# Reading an interface through its mutants: a minibinder for MraZ

The starting design was a 68-residue minibinder with three helices, modelled against the transcriptional regulator MraZ from Rhodobacterales. Every structure and binding outcome here was predicted by computer, and none was measured in an experiment.

Target sequence: MDTRFLGTNVCKVDGKGRVSLPAKFRRVLQAEDADCGPGGAPRLYVMHGDTRSEYVECLTGNAYDELLGRIEAMDEGEREREILELLYYSFCDAITVDDAGRFVLPQGARDKLDLDGEAVFQGKGRRFHILKPSDSQAAKDRLAALLDQAAEGKEFFNPISLANPPKPTPVTDNAE

Starting design: SGLERRAEFNWRMGGPGAIEDTRRQIAWLESFDDNPESEDGRPWAESVESQIAELREALAYLEAAAAQ

Predicted starting complex, target first:
Amino acid sequence: MDTRFLGTNVCKVDGKGRVSLPAKFRRVLQAEDADCGPGGAPRLYVMHGDTRSEYVECLTGNAYDELLGRIEAMDEGEREREILELLYYSFCDAITVDDAGRFVLPQGARDKLDLDGEAVFQGKGRRFHILKPSDSQAAKDRLAALLDQAAEGKEFFNPISLANPPKPTPVTDNAE
Amino acid sequence: SGLERRAEFNWRMGGPGAIEDTRRQIAWLESFDDNPESEDGRPWAESVESQIAELREALAYLEAAAAQ
Repeated sequence: MDTRFLGTNVCKVDGKGRVSLPAKFRRVLQAEDADCGPGGAPRLYVMHGDTRSEYVECLTGNAYDELLGRIEAMDEGEREREILELLYYSFCDAITVDDAGRFVLPQGARDKLDLDGEAVFQGKGRRFHILKPSDSQAAKDRLAALLDQAAEGKEFFNPISLANPPKPTPVTDNAE
Repeated sequence: SGLERRAEFNWRMGGPGAIEDTRRQIAWLESFDDNPESEDGRPWAESVESQIAELREALAYLEAAAAQ
């Protein structure tokens, strides 16, 4: 099912920021854009404003519209809403991806990534990240550290258990 | 439309800055004077023109919002 971005791909990027999206990522963009008719060109939303991270975050049309709805529903934590508005309105660009997956990276993304001929496209489910190849390796190293930390004090650690709720209360239906 | 909704949103948050950013991106894309072929043999001009057309539509929505 082409509704999630999976896997990691290295793609060529020229000096003007021209790049072709991996075909499987293009299929997700098409499937997840309600405003994209059959044979139409889907949109890609490119957020480049998180200066603490080494990646540019990319969203489908559907994911971006859902996020906008959630931001507009916020009336608590004025600061949190302001942060999201800056990230996803001010430091986010909408671009069109053609039927071959081609697009030109927006200026903010080019400035952040400072690419040298190649970029890594890393699937993250409903989103994907664009990174320099060297930063992709650093992300693998960080994952190893996070897994070690999550496994600390355990004889056996299955990473799927990270999706479990904390300290479950006994379920009466199971006890019955 | 999704494009119109997103442009109106950008206007509310960025105001004249959203218009200036959109114009700058169009000017950048229009500055391309080369037309290399992609790996599948299609000229990049097709993708660039498509991206410019989308930005011009978004710009029109932004300018209409600014006029009100």

The binder's first helix set R6 against target Y45 and Y64, and F9 against target L68, E72 and Y89. Its second helix reached target K16, V104 and R110. The following loop laid F32, D33 and D34 beside the target's positively charged K16 and R18. The third helix lay against the target's strands, with W44, E46 and S47 around target R102, Q51 on target I95 and V104, and E54 paired with target R43.

Each mutant was built on the best design so far, called the template, and compared with it.

## L to S at position 3

After L to S at position 3, the predicted affinity was lower. L3, in the first helix, had only grazed target R43, and the mutant could not be placed reliably on the target, so the contacts did not explain the loss. The starting design remained the template.

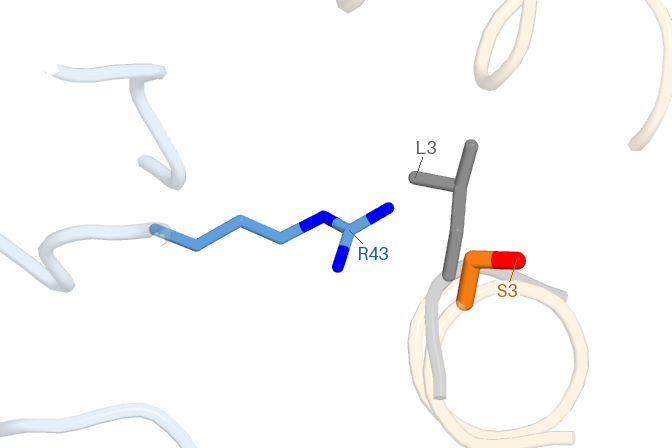
L to S at position 3, overlaid on the template's pose, with the old side chain in gray, the new one in orange and target R43 in blue. The close-ups each come from a single predicted structure, whose polar contacts are dashed; some don't hold up in repeat predictions, and the text doesn't count them.

## R to V at position 6, D to G at position 33

These substitutions severely compromised the predicted affinity. Binder R6 had hydrogen-bonded to target Y45, and the loop's D33 had formed a salt bridge with target K16. Valine and glycine cannot supply those side-chain interactions, but the mutant had no dependable pose, and either change could have been responsible.

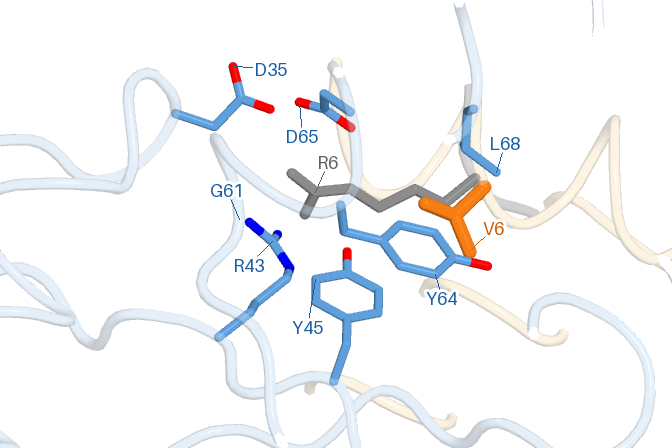
R to V at position 6, overlaid on the template's pose near target R43, Y45 and Y64.

## R to K at position 6, S to R at position 47

Next to the template, this mutant was predicted to bind far worse, and its placement was uncertain. Lysine kept a positive charge at position 6, which had sat near target R43. Arginine added another in the third helix, where S47 had hydrogen-bonded to the backbone of target R102. Repulsion or crowding was a plausible cause.

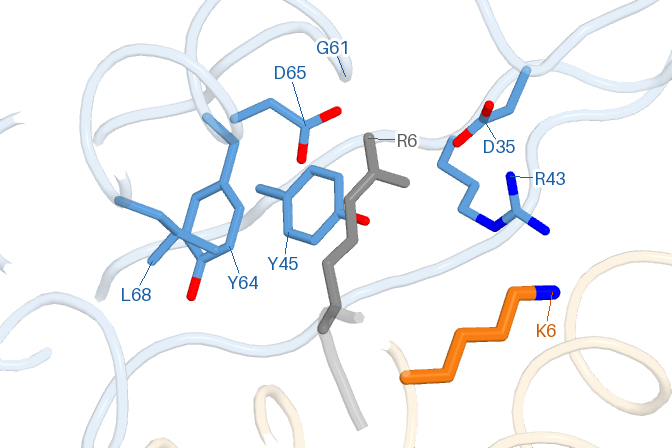
R to K at position 6, overlaid on the template's pose near target R43, Y45 and Y64.

## L to W at position 3, D to Q at position 34

Carrying both substitutions, the binder was expected to attach much less firmly. Tryptophan added bulk at the edge of the interface, while glutamine removed the charge that had paired the loop's D34 with target K16 and R18. No trustworthy pose emerged, and the two effects could not be separated.

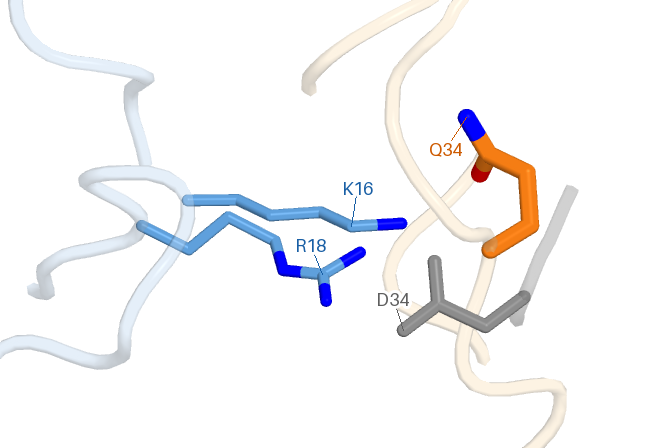
D to Q at position 34, overlaid on the template's pose beside target K16 and R18.

## R to Q at position 6, Q to K at position 25

After these substitutions, the predicted affinity was much higher. Where R6 had sat near the like charge of target R43, the neutral Q6 rested on target Y89 and hydrogen-bonded to the backbone of target Y89 and C92. In the second helix, Q25 had only brushed target D93, whereas K25 formed a salt bridge with it. Binder R5 also gained a salt bridge with target D65, and binder W28 settled on target V104.

Both changes plausibly improved the match of charges, though neither was tested alone. This mutant became the template.

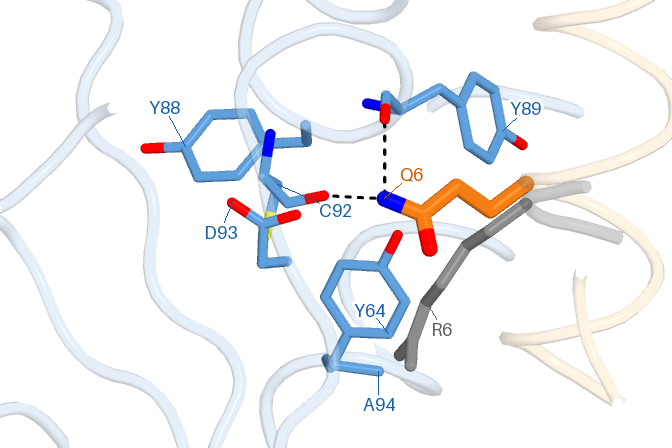
R to Q at position 6, with the old binder overlaid on the new pose near target Y64, Y89 and C92.

## E to Y at position 57

The E to Y substitution at position 57 largely spared the predicted affinity. E57, in the third helix, had formed a salt bridge with target R43, while tyrosine found no lasting partner. That bridge therefore seemed dispensable here. With nothing gained, the template kept E57.

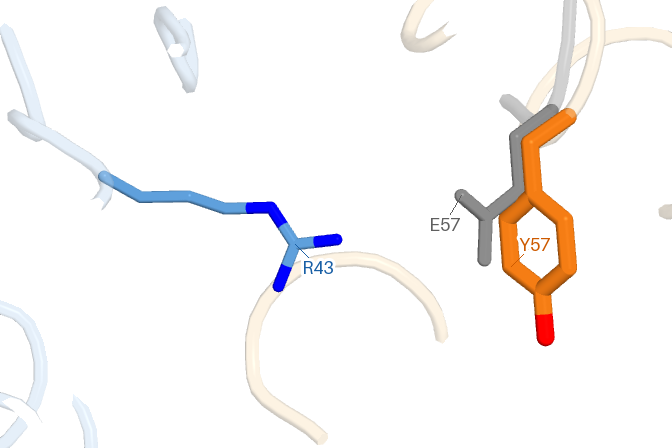
E to Y at position 57, beside target R43.

## D to A at position 33

Compared with the template, the mutant with D to A at position 33 was predicted to bind far worse. Alanine removed the loop carboxylate that had paired with target K16, and the binder no longer had a reliable pose. As the only change, it suggested that this salt bridge, or the loop shape that aspartate supported, mattered greatly.

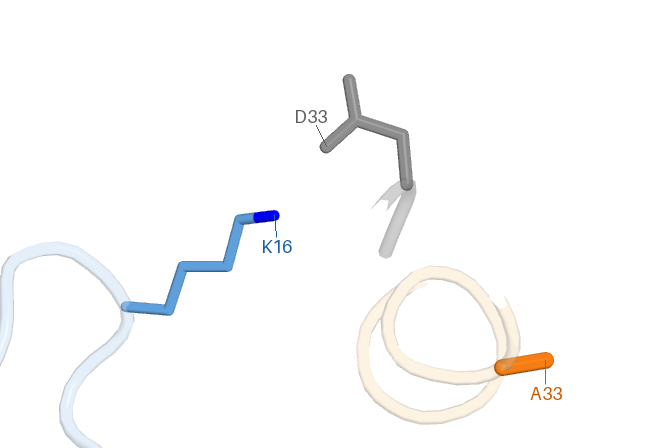
D to A at position 33, overlaid on the template's pose beside target K16.

## F to E at position 32

With F to E at position 32, the binder was expected to hold on much less firmly. The loop's F32 had lain against target K16 and V104. Glutamate made a salt bridge with target R18 instead, but binder D33 and D34 lost their bridges to target K16. Even beside a positive patch, an extra acid was apparently a poor trade for a ring that may have kept its neighbours in place.

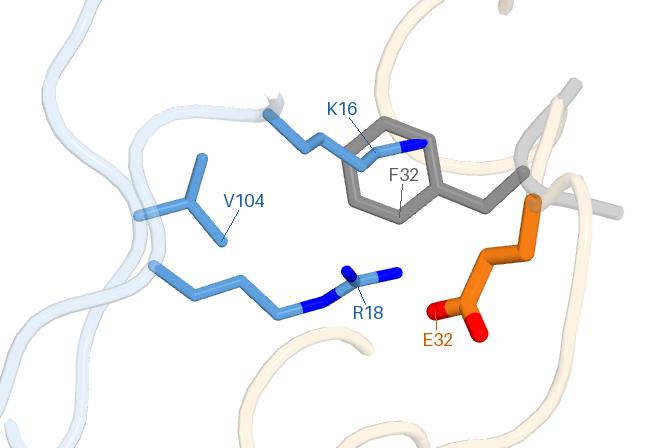
F to E at position 32, among target K16, R18 and V104.

## S to V at position 47

After S to V at position 47, the computed affinity was higher. Serine had touched target R102 and hydrogen-bonded to its backbone. Valine gave up that bond but nestled against both target R102 and F103, suggesting that compact nonpolar packing was worth more at this spot on the third helix. V47 was carried into the template.

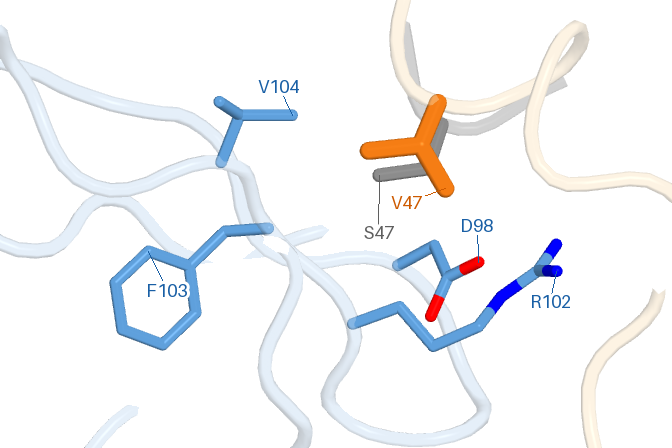
S to V at position 47, near target D98, R102, F103 and V104.

## L to F at position 29

The L to F substitution at position 29 left the predicted affinity about the same. Either side chain reached from the second helix to target V104. With the larger ring, however, binder F32 lost touch with that valine, and binder Q51 lost its hydrogen bond to the same residue's backbone. The extra bulk seemed tolerated without being useful, and L29 stayed.

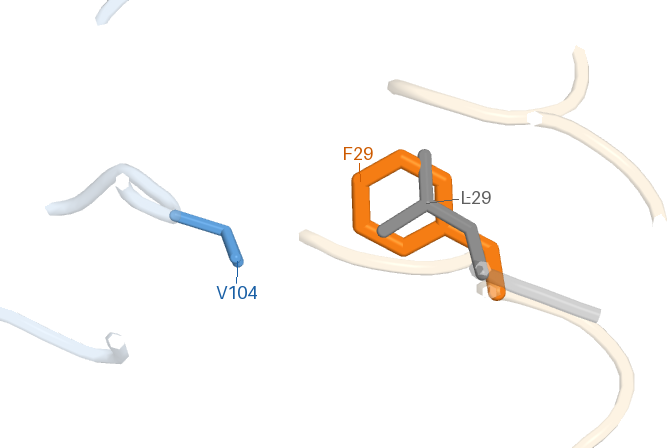
L to F at position 29, beside target V104.

## F to Y at position 32, Q to F at position 51

Set against the template, this mutant was predicted to bind far worse. Y32 kept the ring's contacts and added a hydrogen bond to the backbone of target K16. In the third helix, F51 still touched target I95 but lost glutamine's packing and backbone hydrogen bond at target V104. Binder W44 also came away from target F103. The contacts cast more suspicion on position 51, without isolating it.

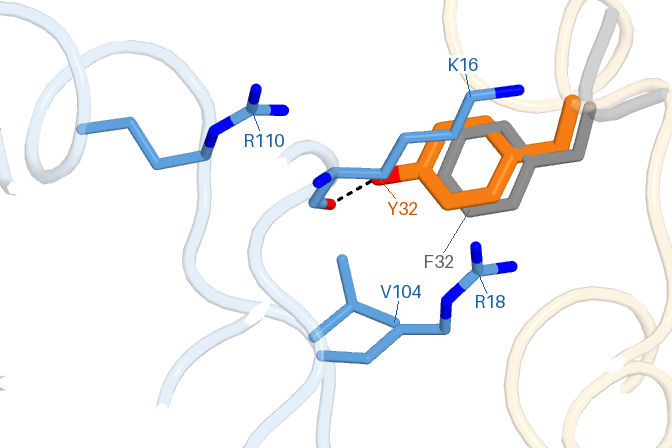
F to Y at position 32, among target K16, R18, V104 and R110.

## E to W at position 54

Carrying E to W at position 54, the binder was expected to attach about as firmly as before. E54, in the third helix, had made a salt bridge with target R43 and hydrogen bonds with target T96. Tryptophan instead leaned on target R43 and A94 and bonded to the latter's backbone, while binder Q51 shifted from target V104 to A94 and T96. The exchange seemed even, and the template was unchanged.

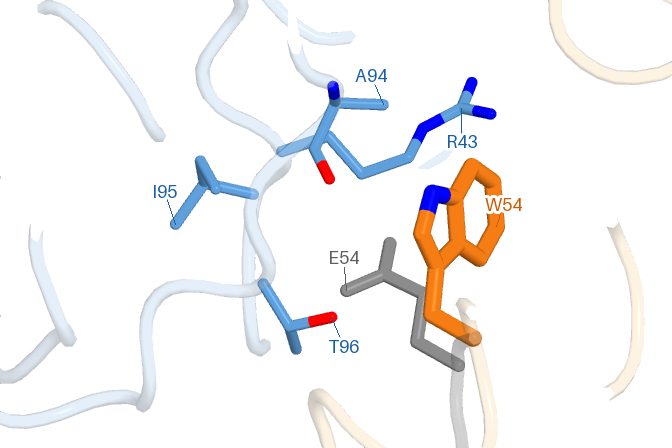
E to W at position 54, near target R43, A94, I95 and T96.

## R to M at position 5

After R to M at position 5, the predicted affinity was essentially the same. From the first helix, R5 had formed salt bridges with target D65 and E72, whereas methionine simply rested on target E72. Salt bridges exposed to water often contribute little, which may have applied here. The template retained R5.

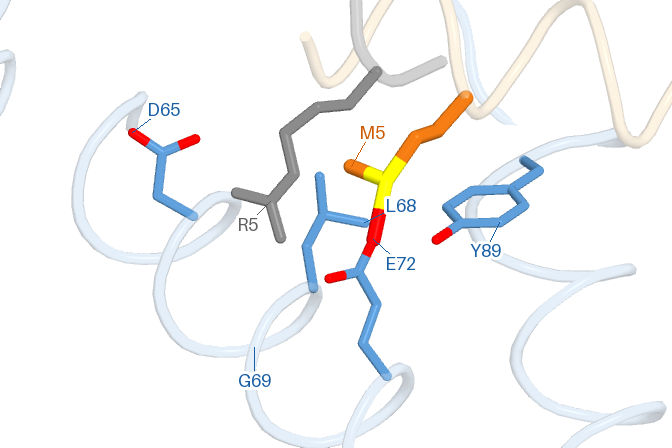
R to M at position 5, near target D65, L68 and E72.

## G to Y at position 14, E to I at position 54

Together, these substitutions boosted the predicted affinity. G14, in the first helix, had made no consistent contact, but tyrosine reached target S90 and hydrogen-bonded to it. Nearby, binder N10 gained a bond to the backbone of target Y89. I54 traded glutamate's polar interactions for packing against target R43, A94 and T96.

The longer reach, the nonpolar packing or both could have helped. Both substitutions entered the template.

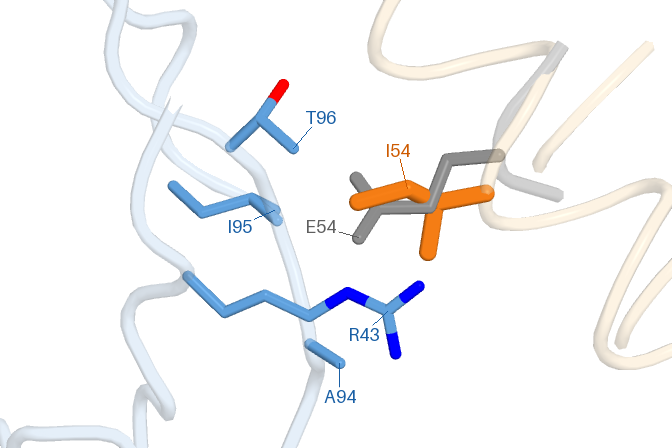
E to I at position 54, near target R43, A94, I95 and T96.

## V to I at position 47, Q to Y at position 51

Next to the new template, this mutant was predicted to bind worse. I47 touched target R102 but lacked valine's contact with target F103, which binder W44 also lost. Y51 hydrogen-bonded to target D93 in place of the backbone of target V104, and extended to target P106. One or both larger side chains may have nudged the third helix away from target F103.

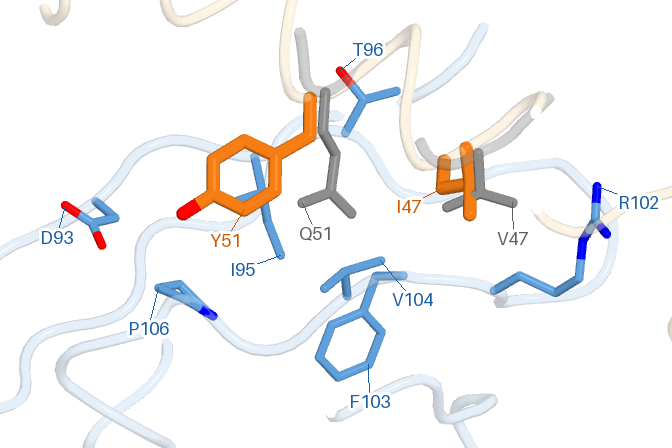
Q to Y at position 51 and V to I at position 47, near target D93, I95, R102, F103 and V104.

## F to D at position 32, Q to V at position 51

With this pair, the binder was expected to attach much less firmly. D32 formed salt bridges with target K16 and R18 but gave up the ring's packing, and the short V51 only skimmed target T96. Binder positions 28, 32 and 51 all lost contact with target V104, a loss the new charge pairs apparently could not offset.

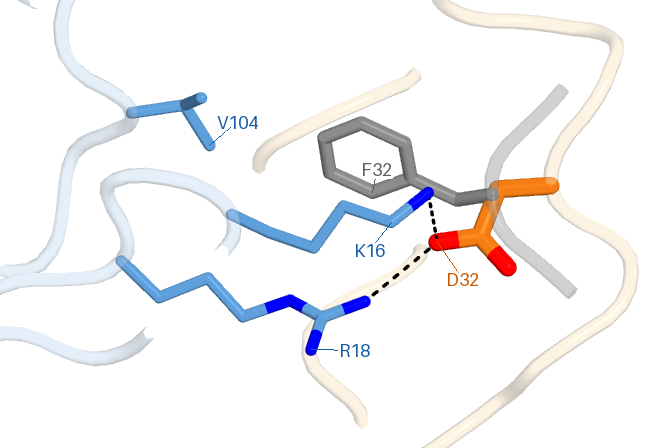
F to D at position 32, among target K16, R18 and V104.

## Q to K at position 51, I to M at position 54

After these third-helix substitutions, the predicted affinity was much lower. Lysine put a charge where Q51 had met the target's nonpolar I95 and V104, and flexible methionine replaced the isoleucine that had rested on target R43, A94 and T96. Burying a charge is costly, but without a reliable pose or separate tests, the cause stayed uncertain.

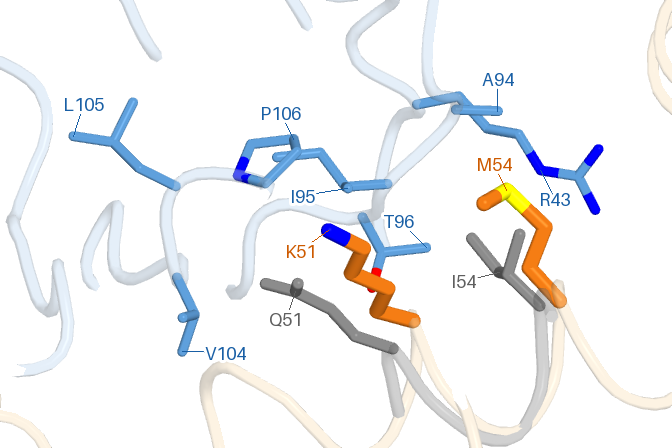
Q to K at position 51 and I to M at position 54, overlaid on the template's pose near target R43, A94, I95, T96 and V104.

## L to E at position 3, D to Q at position 34

This combination compromised the predicted affinity. E3 gained a hydrogen bond to target Y45, which leucine had scarcely reached. In the loop, however, Q34 lost aspartate's salt bridge with target R18, and binder D33 lost its bridge to target K16. A loosened loop may have outweighed the new bond, although changing position 3 alone had also been costly. The template stood.

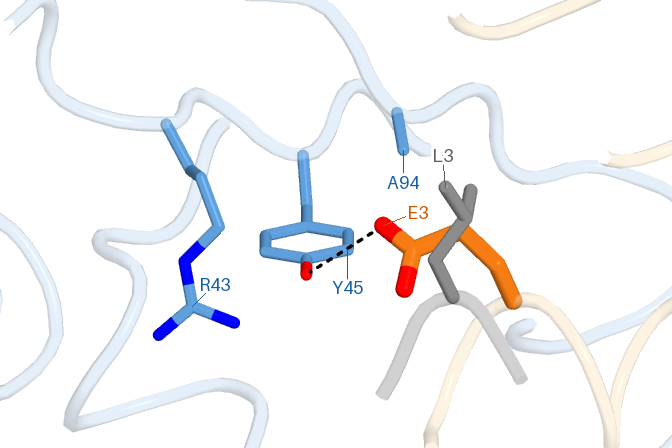
L to E at position 3, near target R43, Y45 and A94.

## The resulting design and what MraZ asks of a binder

The best design combined R to Q at position 6, G to Y at position 14, Q to K at position 25, S to V at position 47 and E to I at position 54. It was predicted to bind far better than the start, with a confidently modelled interface.

Final design: SGLERQAEFNWRMYGPGAIEDTRRKIAWLESFDDNPESEDGRPWAEVVESQIAILREALAYLEAAAAQ

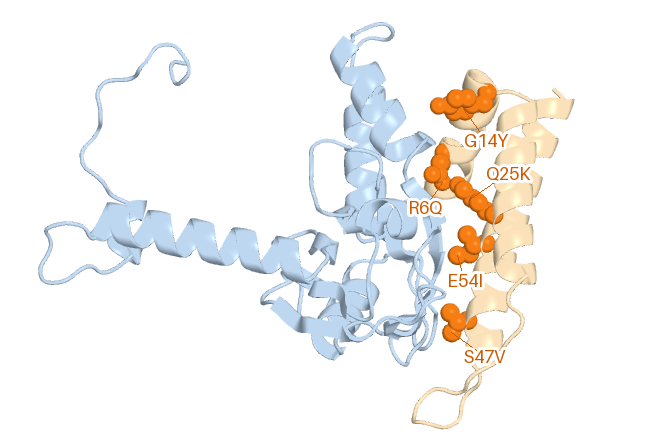
The whole final complex, with the target in pale blue, the binder in pale orange and the side chains that differ from the start as orange spheres.

The predictions favored a binder loop that met target K16 and R18 with both a ring and negative charge. Single substitutions made the clearest case for F32 and D33, while the support for D34 came only from paired changes.

Along the target's strands, they favored a compact nonpolar valine at binder position 47, beside W44 and E46, which met target R102 but were never varied. Glutamine seemed to suit position 51, since every mutant replacing it fared worse, though each carried a second change. Elsewhere, the favored binder residues came in pairs: neutral, polar Q6 at the target's backbone with positive K25 opposite target D93, and aromatic Y14 at target S90 with nonpolar I54 over target A94 and T96. Binder positions 5, 29 and 57 tolerated the alternatives tried.

The predictions argued against replacing the ring at position 32 with an acid, stripping the loop of its aspartates or shrinking L3 to serine. More tentatively, they disfavored positive charge at binder positions 6 and 47, near the target's arginines, and aromatic, short or positive side chains at position 51.